Biochemist: Which surface of this ketosteroid isomerase homolog does the nanobody cover?

Structural biologist: Mainly two strands, their connecting loop and a neighboring helix. Every structure and outcome here is computed, not measured.

Biochemist: The target reads: MSDKFDVVETHSRYCDALDRGDADDLVAVFTEDAVWYCEPMGTFEGHQGLRTFCKAVHEMTPGSMRHTTSNHVVDVTGDTARLRCYLTGIVWDAARGVAPQVGGAGRYDAQLVRQDGAWKIRRLDVELYEVGDNLDERLTTS

The starting nanobody, numbered sequentially rather than by an antibody scheme, reads: QVQLVESGGGLVQPGRSLRLSCAASGYDISNAFLAWYRQAPGKQRELVASINPLDSTRYADSVKGRFTISRDNGKNTVYLQMNSLKPEDTAVYYCNVNIFPYWGQGTQVTVSS

Predicted starting complex, target first:
Amino acid sequence: MSDKFDVVETHSRYCDALDRGDADDLVAVFTEDAVWYCEPMGTFEGHQGLRTFCKAVHEMTPGSMRHTTSNHVVDVTGDTARLRCYLTGIVWDAARGVAPQVGGAGRYDAQLVRQDGAWKIRRLDVELYEVGDNLDERLTTS
Amino acid sequence: QVQLVESGGGLVQPGRSLRLSCAASGYDISNAFLAWYRQAPGKQRELVASINPLDSTRYADSVKGRFTISRDNGKNTVYLQMNSLKPEDTAVYYCNVNIFPYWGQGTQVTVSS
């Protein structure tokens, strides 16, 4: 299996674990000293910080969310790698009649290392963009 | 139903202080991402201060050392202490919970002589 494919797989497992709220699966794709960063959300360090992050993100919305990614660019150098890709967050709420729609967009910039035959994220930086003016919609009372 | 009620805004002279409060109901803020944003007329909304579930805080460069974000989980309330106010701080200030879904209606802060 190519290293580039395995790097993307590791990042896909991060998204899957986060969407399920599975903190054990989430921290399994990060090194023990990993750092997660996004400007409005701040920094989460280590597996304990990442477990807090997982719970907080899973509880953020009343409906459902899926983190989808695209346009993966992977650079591998020996036992290190860098992955850059786009994030498109899909949200919906069947109980409230809200169809699937884009709830957010941004990009990932991940630094990975190979540990014991597996690729793990050492640092993940997230930049969030405004999509569909969602913040402005929430400023109006409904 | 989640509601955010902001208070504490007003008209003040430069150099004075204000404390903004945002009381949340219908949502427990204990593990939430909390922030204050502001928007002046004709400008884009900007992040002023944020505090995450680990109590890590961030501040815009223009307010560092003057503003302090805090929260009281027992009162389900987030605060912005604004000291040494300047005319440039004049804006509508918005409380935000969890980045996207929950916003207050805003409170006006006006700093002028």

The first trial on this binder is p.Ser56Asp/p.Ile99Leu. What do those residues touch?

Structural biologist: Ser56 in CDR2 has no lasting partner, while Ile99 in CDR3 rests against the target's Pro40, Met41 and Met60. The variant ranks better and becomes the incumbent, the design to beat. Leu99 keeps those hydrophobic partners, and Asp56 hydrogen-bonds to the target's Thr43 backbone. Binder Leu47 also reaches target Pro40, though binder Arg58 loses a backbone bond. The new hydrogen bond may help, but neither swap is isolated.

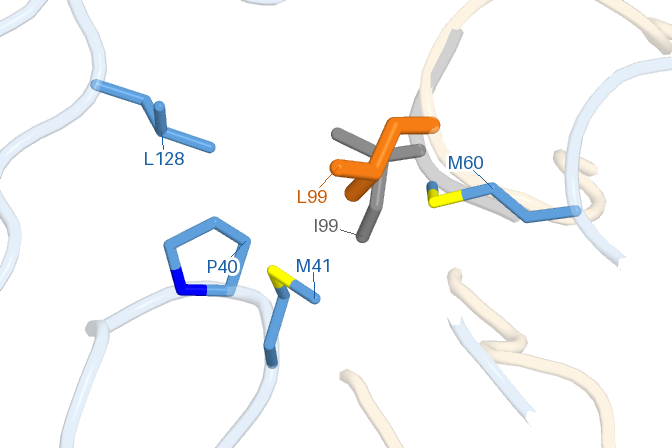
Binder swap p.Ile99Leu, old side chain gray and new orange, with target Pro40, Met41 and Met60 in blue. Each close-up shows one of several predicted models, with close polar atoms joined by dashes; only those that persist from model to model count as bonds in the text.

Biochemist: What about p.Asp28Thr/p.Arg58Asn?

Structural biologist: Asp28 in CDR1 has no stable contact; Arg58 in CDR2 leans on and hydrogen-bonds to the target's Tyr37. Predicted binding is about the same, so the incumbent stays. Thr28 remains unengaged, and Asn58 bonds to the target's Glu39 backbone instead. That and new contacts elsewhere may offset losing Tyr37.

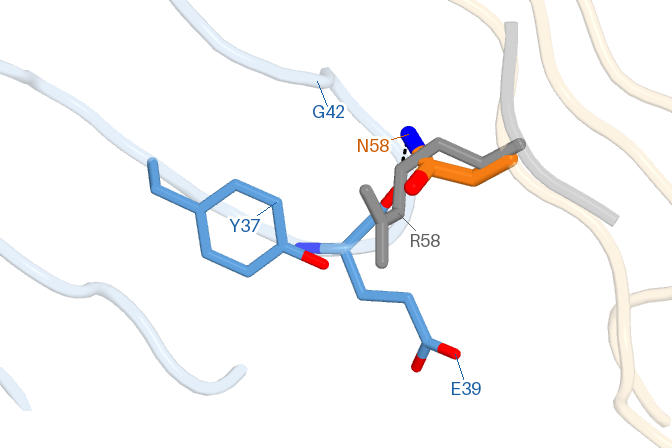
Swap p.Arg58Asn beside target Tyr37, Glu39 and Gly42.

Biochemist: And p.Asn52Tyr/p.Pro53Val, both in CDR2?

Structural biologist: Asn52 hydrogen-bonds to the backbone of the target's Met41 and Thr43 and lies against its Phe44. Pro53 grazes target Phe44, Thr52 and Ala56. This ranks far worse, with no reliable placement on the target. Tyrosine probably cannot reproduce the small amide's bonds, and losing proline may loosen the loop.

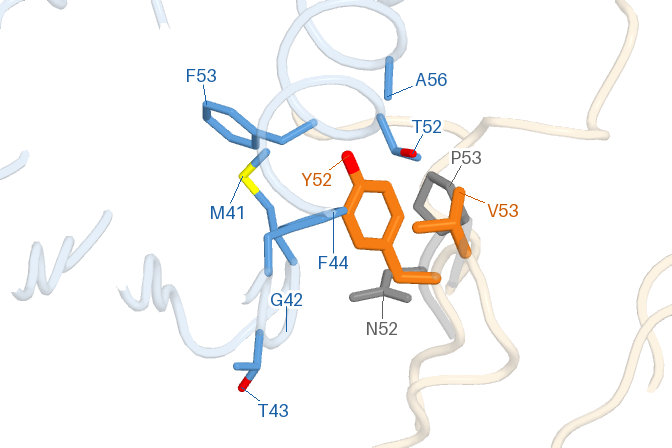
Swaps p.Asn52Tyr/p.Pro53Val laid onto the incumbent's pose, near target Met41, Thr43 and Phe44.

Biochemist: How does p.Asn52Asp/p.Pro101Ala fare?

Structural biologist: Asn52 holds that strand backbone, and Pro101 in CDR3 brushes the target's Met60. It is a far poorer predicted binder, and its position is uncertain. Aspartate matches asparagine's size but cannot donate a hydrogen bond to a backbone carbonyl, which may matter here.

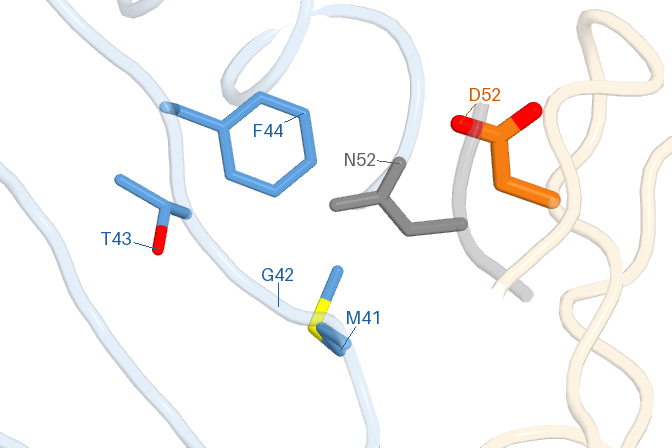
Swap p.Asn52Asp beside target Met41, Thr43 and Phe44.

Biochemist: Take p.Asn52Thr/p.Leu99Glu.

Structural biologist: These replace the same amide and the leucine against target Pro40, Met41 and Met60. The pair is expected to reduce affinity sharply, and no dependable pose emerges. Either could be responsible: threonine has less reach, and glutamate brings charge to a greasy patch.

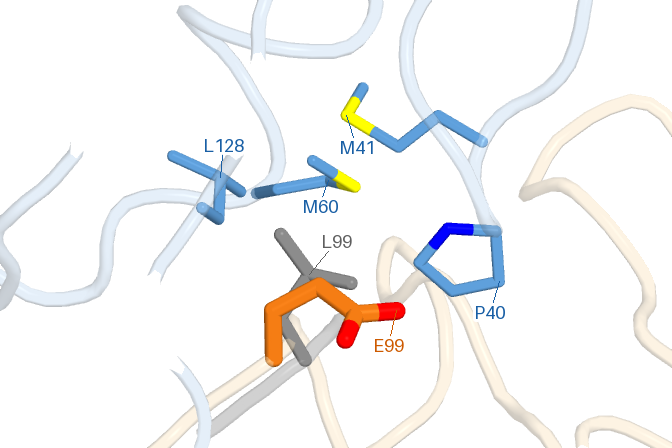
Swap p.Leu99Glu beside target Pro40, Met41 and Met60.

Biochemist: What happens with p.Asp56Tyr/p.Phe100Ile?

Structural biologist: Asp56 bonds to the target's Thr43 backbone, and Phe100 in CDR3 skims its Gly103 and Asn134. The variant comes out far behind in the prediction. Tyr56 rests on Thr43 without the bond, Ile100 only grazes target Gly103 and Gly104, and binder Leu47 leaves target Pro40. The lost bond or the lost phenyl ring could explain it.

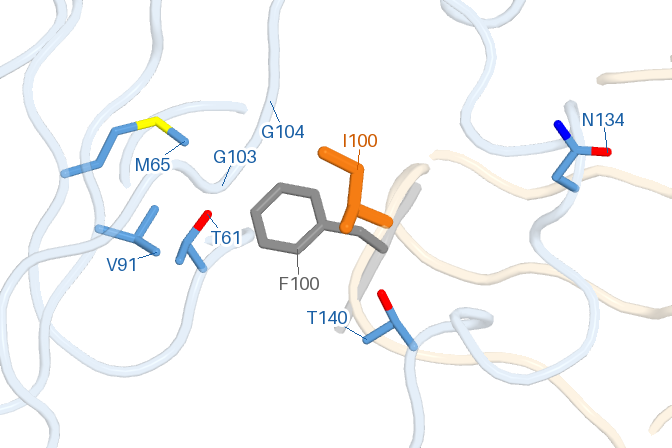
Swap p.Phe100Ile near target Val91, Gly103, Gly104 and Asn134.

Biochemist: And p.Pro53Trp/p.Leu99Ile?

Structural biologist: Pro53 lightly meets target Phe44 and the helix; Leu99 covers the proline and methionine patch. Predicted binding is much weaker, with no trustworthy pose. Isoleucine fits that patch in the starting design, so bulky tryptophan is the likelier cause.

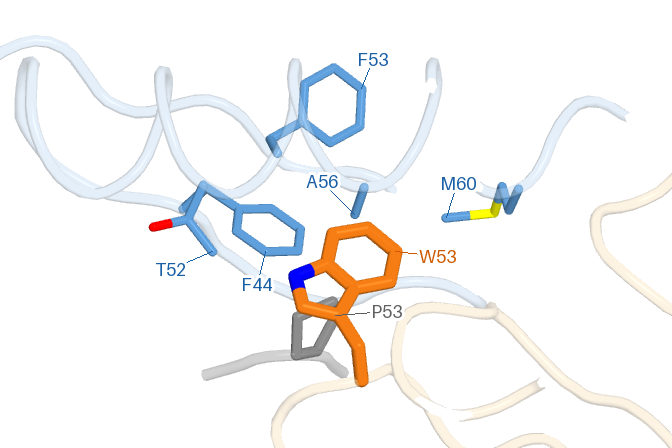
Swap p.Pro53Trp near target Phe44, Thr52 and Ala56.

Biochemist: What of p.Tyr27Ser/p.Asn52Tyr?

Structural biologist: Tyr27 in CDR1 hydrogen-bonds to the target's Glu59 backbone, and Asn52 to its Met41 and Thr43. This ranks far worse and cannot be placed with confidence. Tyr52 recurs with a different partner swap, which casts suspicion on it without clearing Ser27.

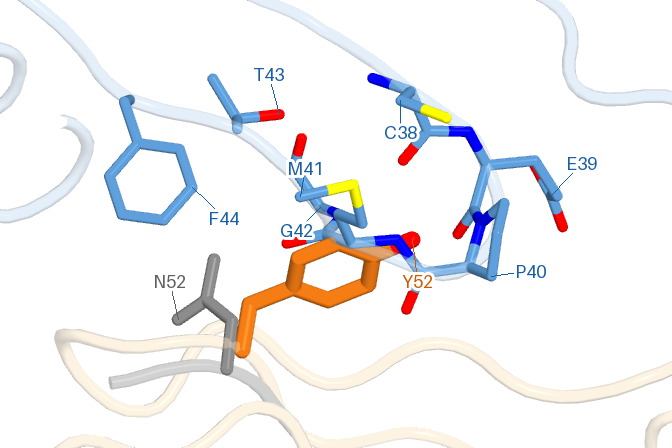
Swap p.Asn52Tyr laid onto the incumbent's pose, near target Met41, Thr43 and Phe44.

Biochemist: How about p.Asn31His/p.Pro101Met?

Structural biologist: Asn31 in CDR1 brushes target Thr52, Lys55, Ala56 and Glu59, while Pro101 just reaches Met60. The variant ranks about level, and the incumbent remains. His31 stays peripheral. Met101 settles against target Met60 and Thr61, but binder Asn98 loses its bond to the Met60 backbone, perhaps cancelling the gain.

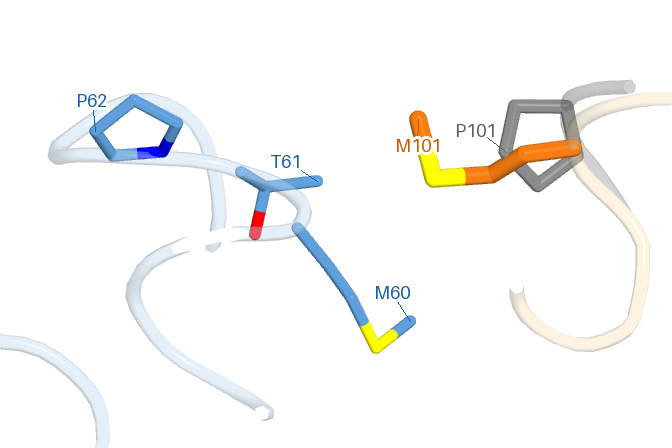
Swap p.Pro101Met beside target Met60, Thr61 and Pro62.

Biochemist: Consider p.Phe33Val/p.Asn52Tyr.

Structural biologist: Phe33 in CDR1 nestles among target Met41, Phe44, Ala56 and Val57, near Asn52's backbone bonds. The result is a much poorer predicted binder with an unresolved pose. Valine would probably underfill that hydrophobic site, but Tyr52 prevents judging it separately.

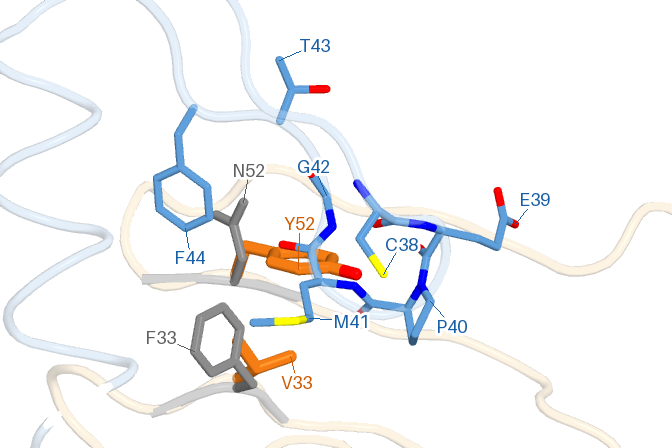
Swaps p.Phe33Val/p.Asn52Tyr laid onto the incumbent's pose, near target Met41, Thr43 and Phe44.

Biochemist: And p.Asn52Gln/p.Tyr102Gln?

Structural biologist: Asn52 grips the strand, and Tyr102 in CDR3 grazes the target's Met60 and Pro62. In the prediction this falls far behind, without a credible placement. Glutamine keeps the amide but adds a carbon, so position 52 may need both asparagine's chemistry and its length.

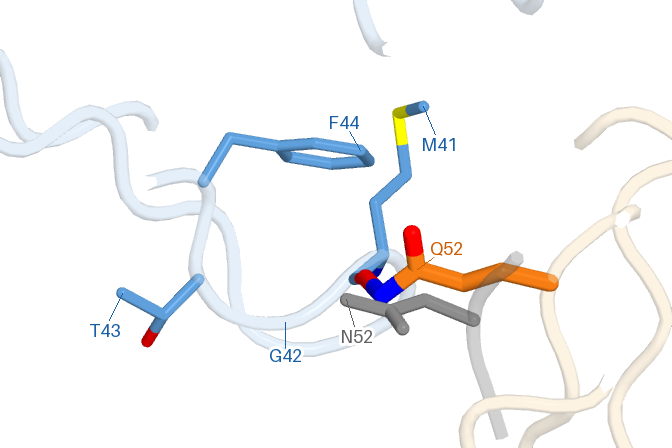
Swap p.Asn52Gln beside target Met41, Thr43 and Phe44.

Biochemist: What does p.Tyr27Trp/p.Tyr102Leu do?

Structural biologist: Tyr27 bonds to the target's Glu59 backbone; Tyr102 sits lightly by its Met60 and Pro62. The swaps are expected to reduce affinity. Trp27 merely brushes Met60, and Leu102 has no persistent partner. Either tyrosine's lost contacts could contribute.

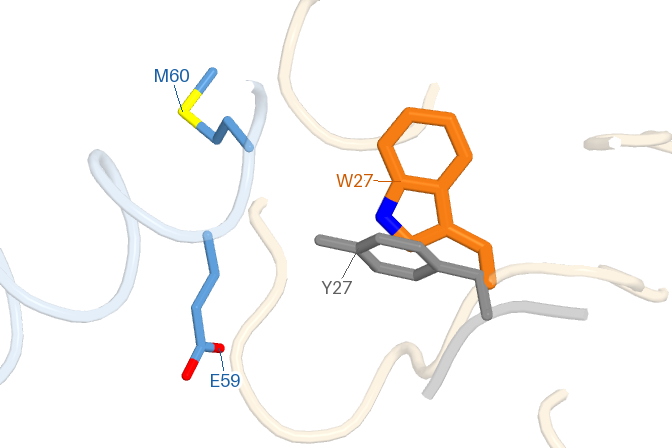
Swap p.Tyr27Trp beside target Glu59 and Met60.

Biochemist: What about p.Leu54Ile/p.Tyr102Phe?

Structural biologist: Leu54 in CDR2 lies against target Phe44 and Thr52, and Tyr102 has those light contacts. Predicted binding is weaker. Ile54 keeps its partners, but Phe102 disengages and the pose shifts, taking binder Asn98's bond and Leu99's packing away from target Met60. Even conservative swaps can apparently unseat CDR3.

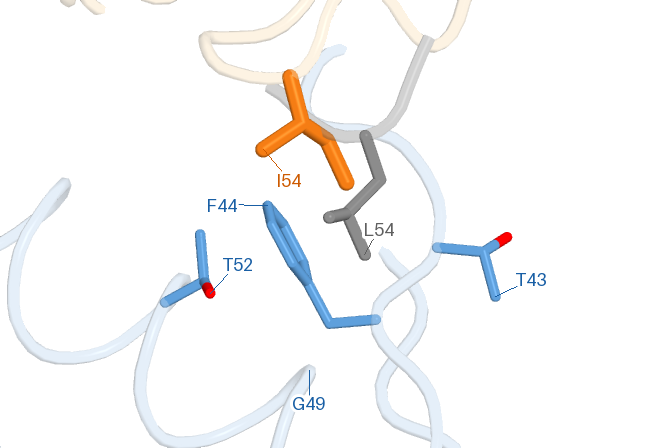
Swap p.Leu54Ile beside target Phe44 and Thr52.

Biochemist: And p.Leu99His/p.Phe100Tyr?

Structural biologist: Leu99 contacts target Pro40, Met41 and Met60, while Phe100 skims Gly103 and Asn134. This ranks far worse. His99 keeps Pro40 and Met41 but loses Met60. Tyr100 bonds to the Met60 backbone, while binder Asn98 stops doing so. That exchange plausibly fails to repay the lost hydrophobic contact.

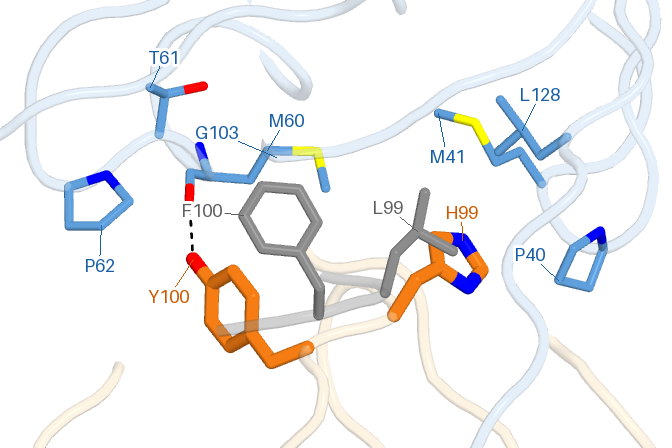
Swaps p.Leu99His/p.Phe100Tyr near target Pro40, Met41 and Met60.

Biochemist: How does p.Arg58Asn/p.Pro101Val fare?

Structural biologist: Arg58 engages the target's Tyr37, and Pro101 brushes its Met60. Predicted binding is much stronger, making this the incumbent. Asn58 only grazes target Tyr37, Glu39 and Gly42, and binder Ser50 loses a bond to the Pro40 backbone. However, Val101 presses against target Met60 and Thr61, and binder Phe100 joins it on Met60. Unlike the Met101 variant, this adds packing while keeping Asn98's bond. Since the earlier Asn58 variant ranks level, valine is the likelier contributor, though it is never tested alone.

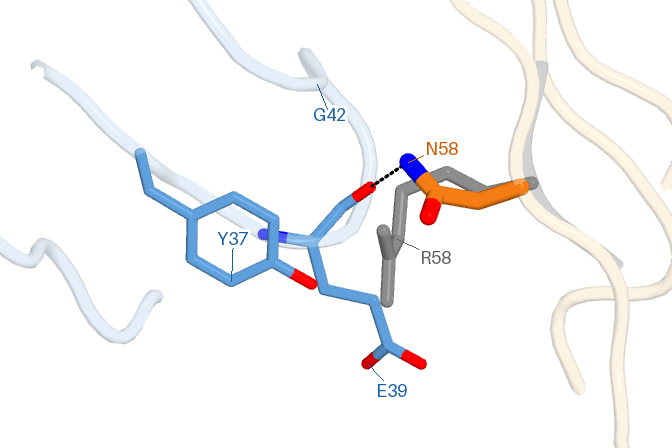
Swap p.Arg58Asn beside target Tyr37, Glu39 and Gly42.

Biochemist: And p.Tyr27Leu/p.Asp56Asn?

Structural biologist: Tyr27 and Asp56 bond to the backbone of target Glu59 and Thr43, respectively. Expected affinity is essentially unchanged, so the incumbent stands. Leu27 loses contact, while Asn56 keeps the bond and also rests on Thr43. Either Tyr27's bond is dispensable or Asn56 compensates.

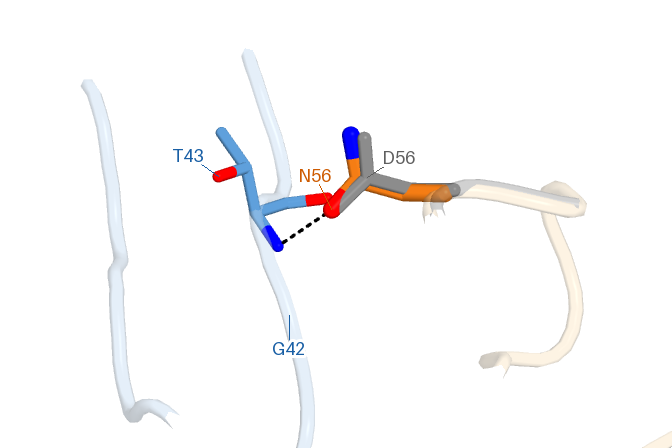
Swap p.Asp56Asn beside target Gly42 and Thr43.

Biochemist: Which design is best overall?

Structural biologist: The one carrying p.Ser56Asp/p.Arg58Asn/p.Ile99Leu/p.Pro101Val. It ranks far better than the start, with a confidently predicted interface that includes a salt bridge from framework Arg45 to target Asp133. It reads: QVQLVESGGGLVQPGRSLRLSCAASGYDISNAFLAWYRQAPGKQRELVASINPLDDTNYADSVKGRFTISRDNGKNTVYLQMNSLKPEDTAVYYCNVNLFVYWGQGTQVTVSS

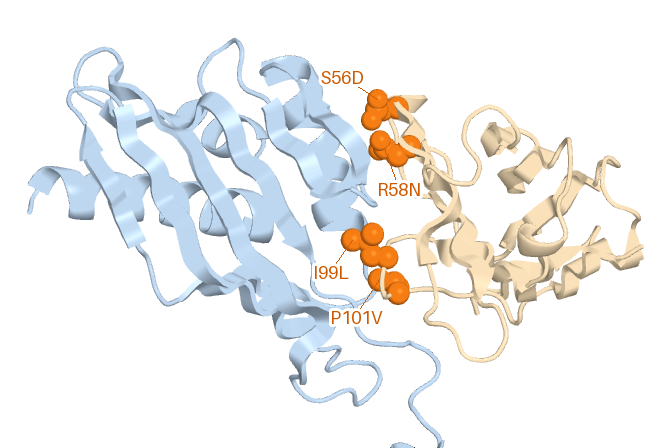
The final complex, target pale blue and binder pale orange, with side chains that differ from the start as orange spheres.

Biochemist: So what does this target want from a binder?

Structural biologist: The predictions favor small polar side chains along the backbone of its Met41 and Thr43: asparagine at binder position 52, and aspartate or asparagine at 56. They favor hydrophobic cover around target Phe44 from binder Phe33, Pro53 and Leu54. In CDR3, they favor Leu99, Phe100 and Val101 gathered around target Met60, with Asn98 bonded to its backbone.

Because swaps come in pairs, individual blame is tentative. Still, the predictions argue against replacing Asn52, adding bulk at 53 or 56, putting polar or charged groups at 99, or giving up Phe100 or Tyr102.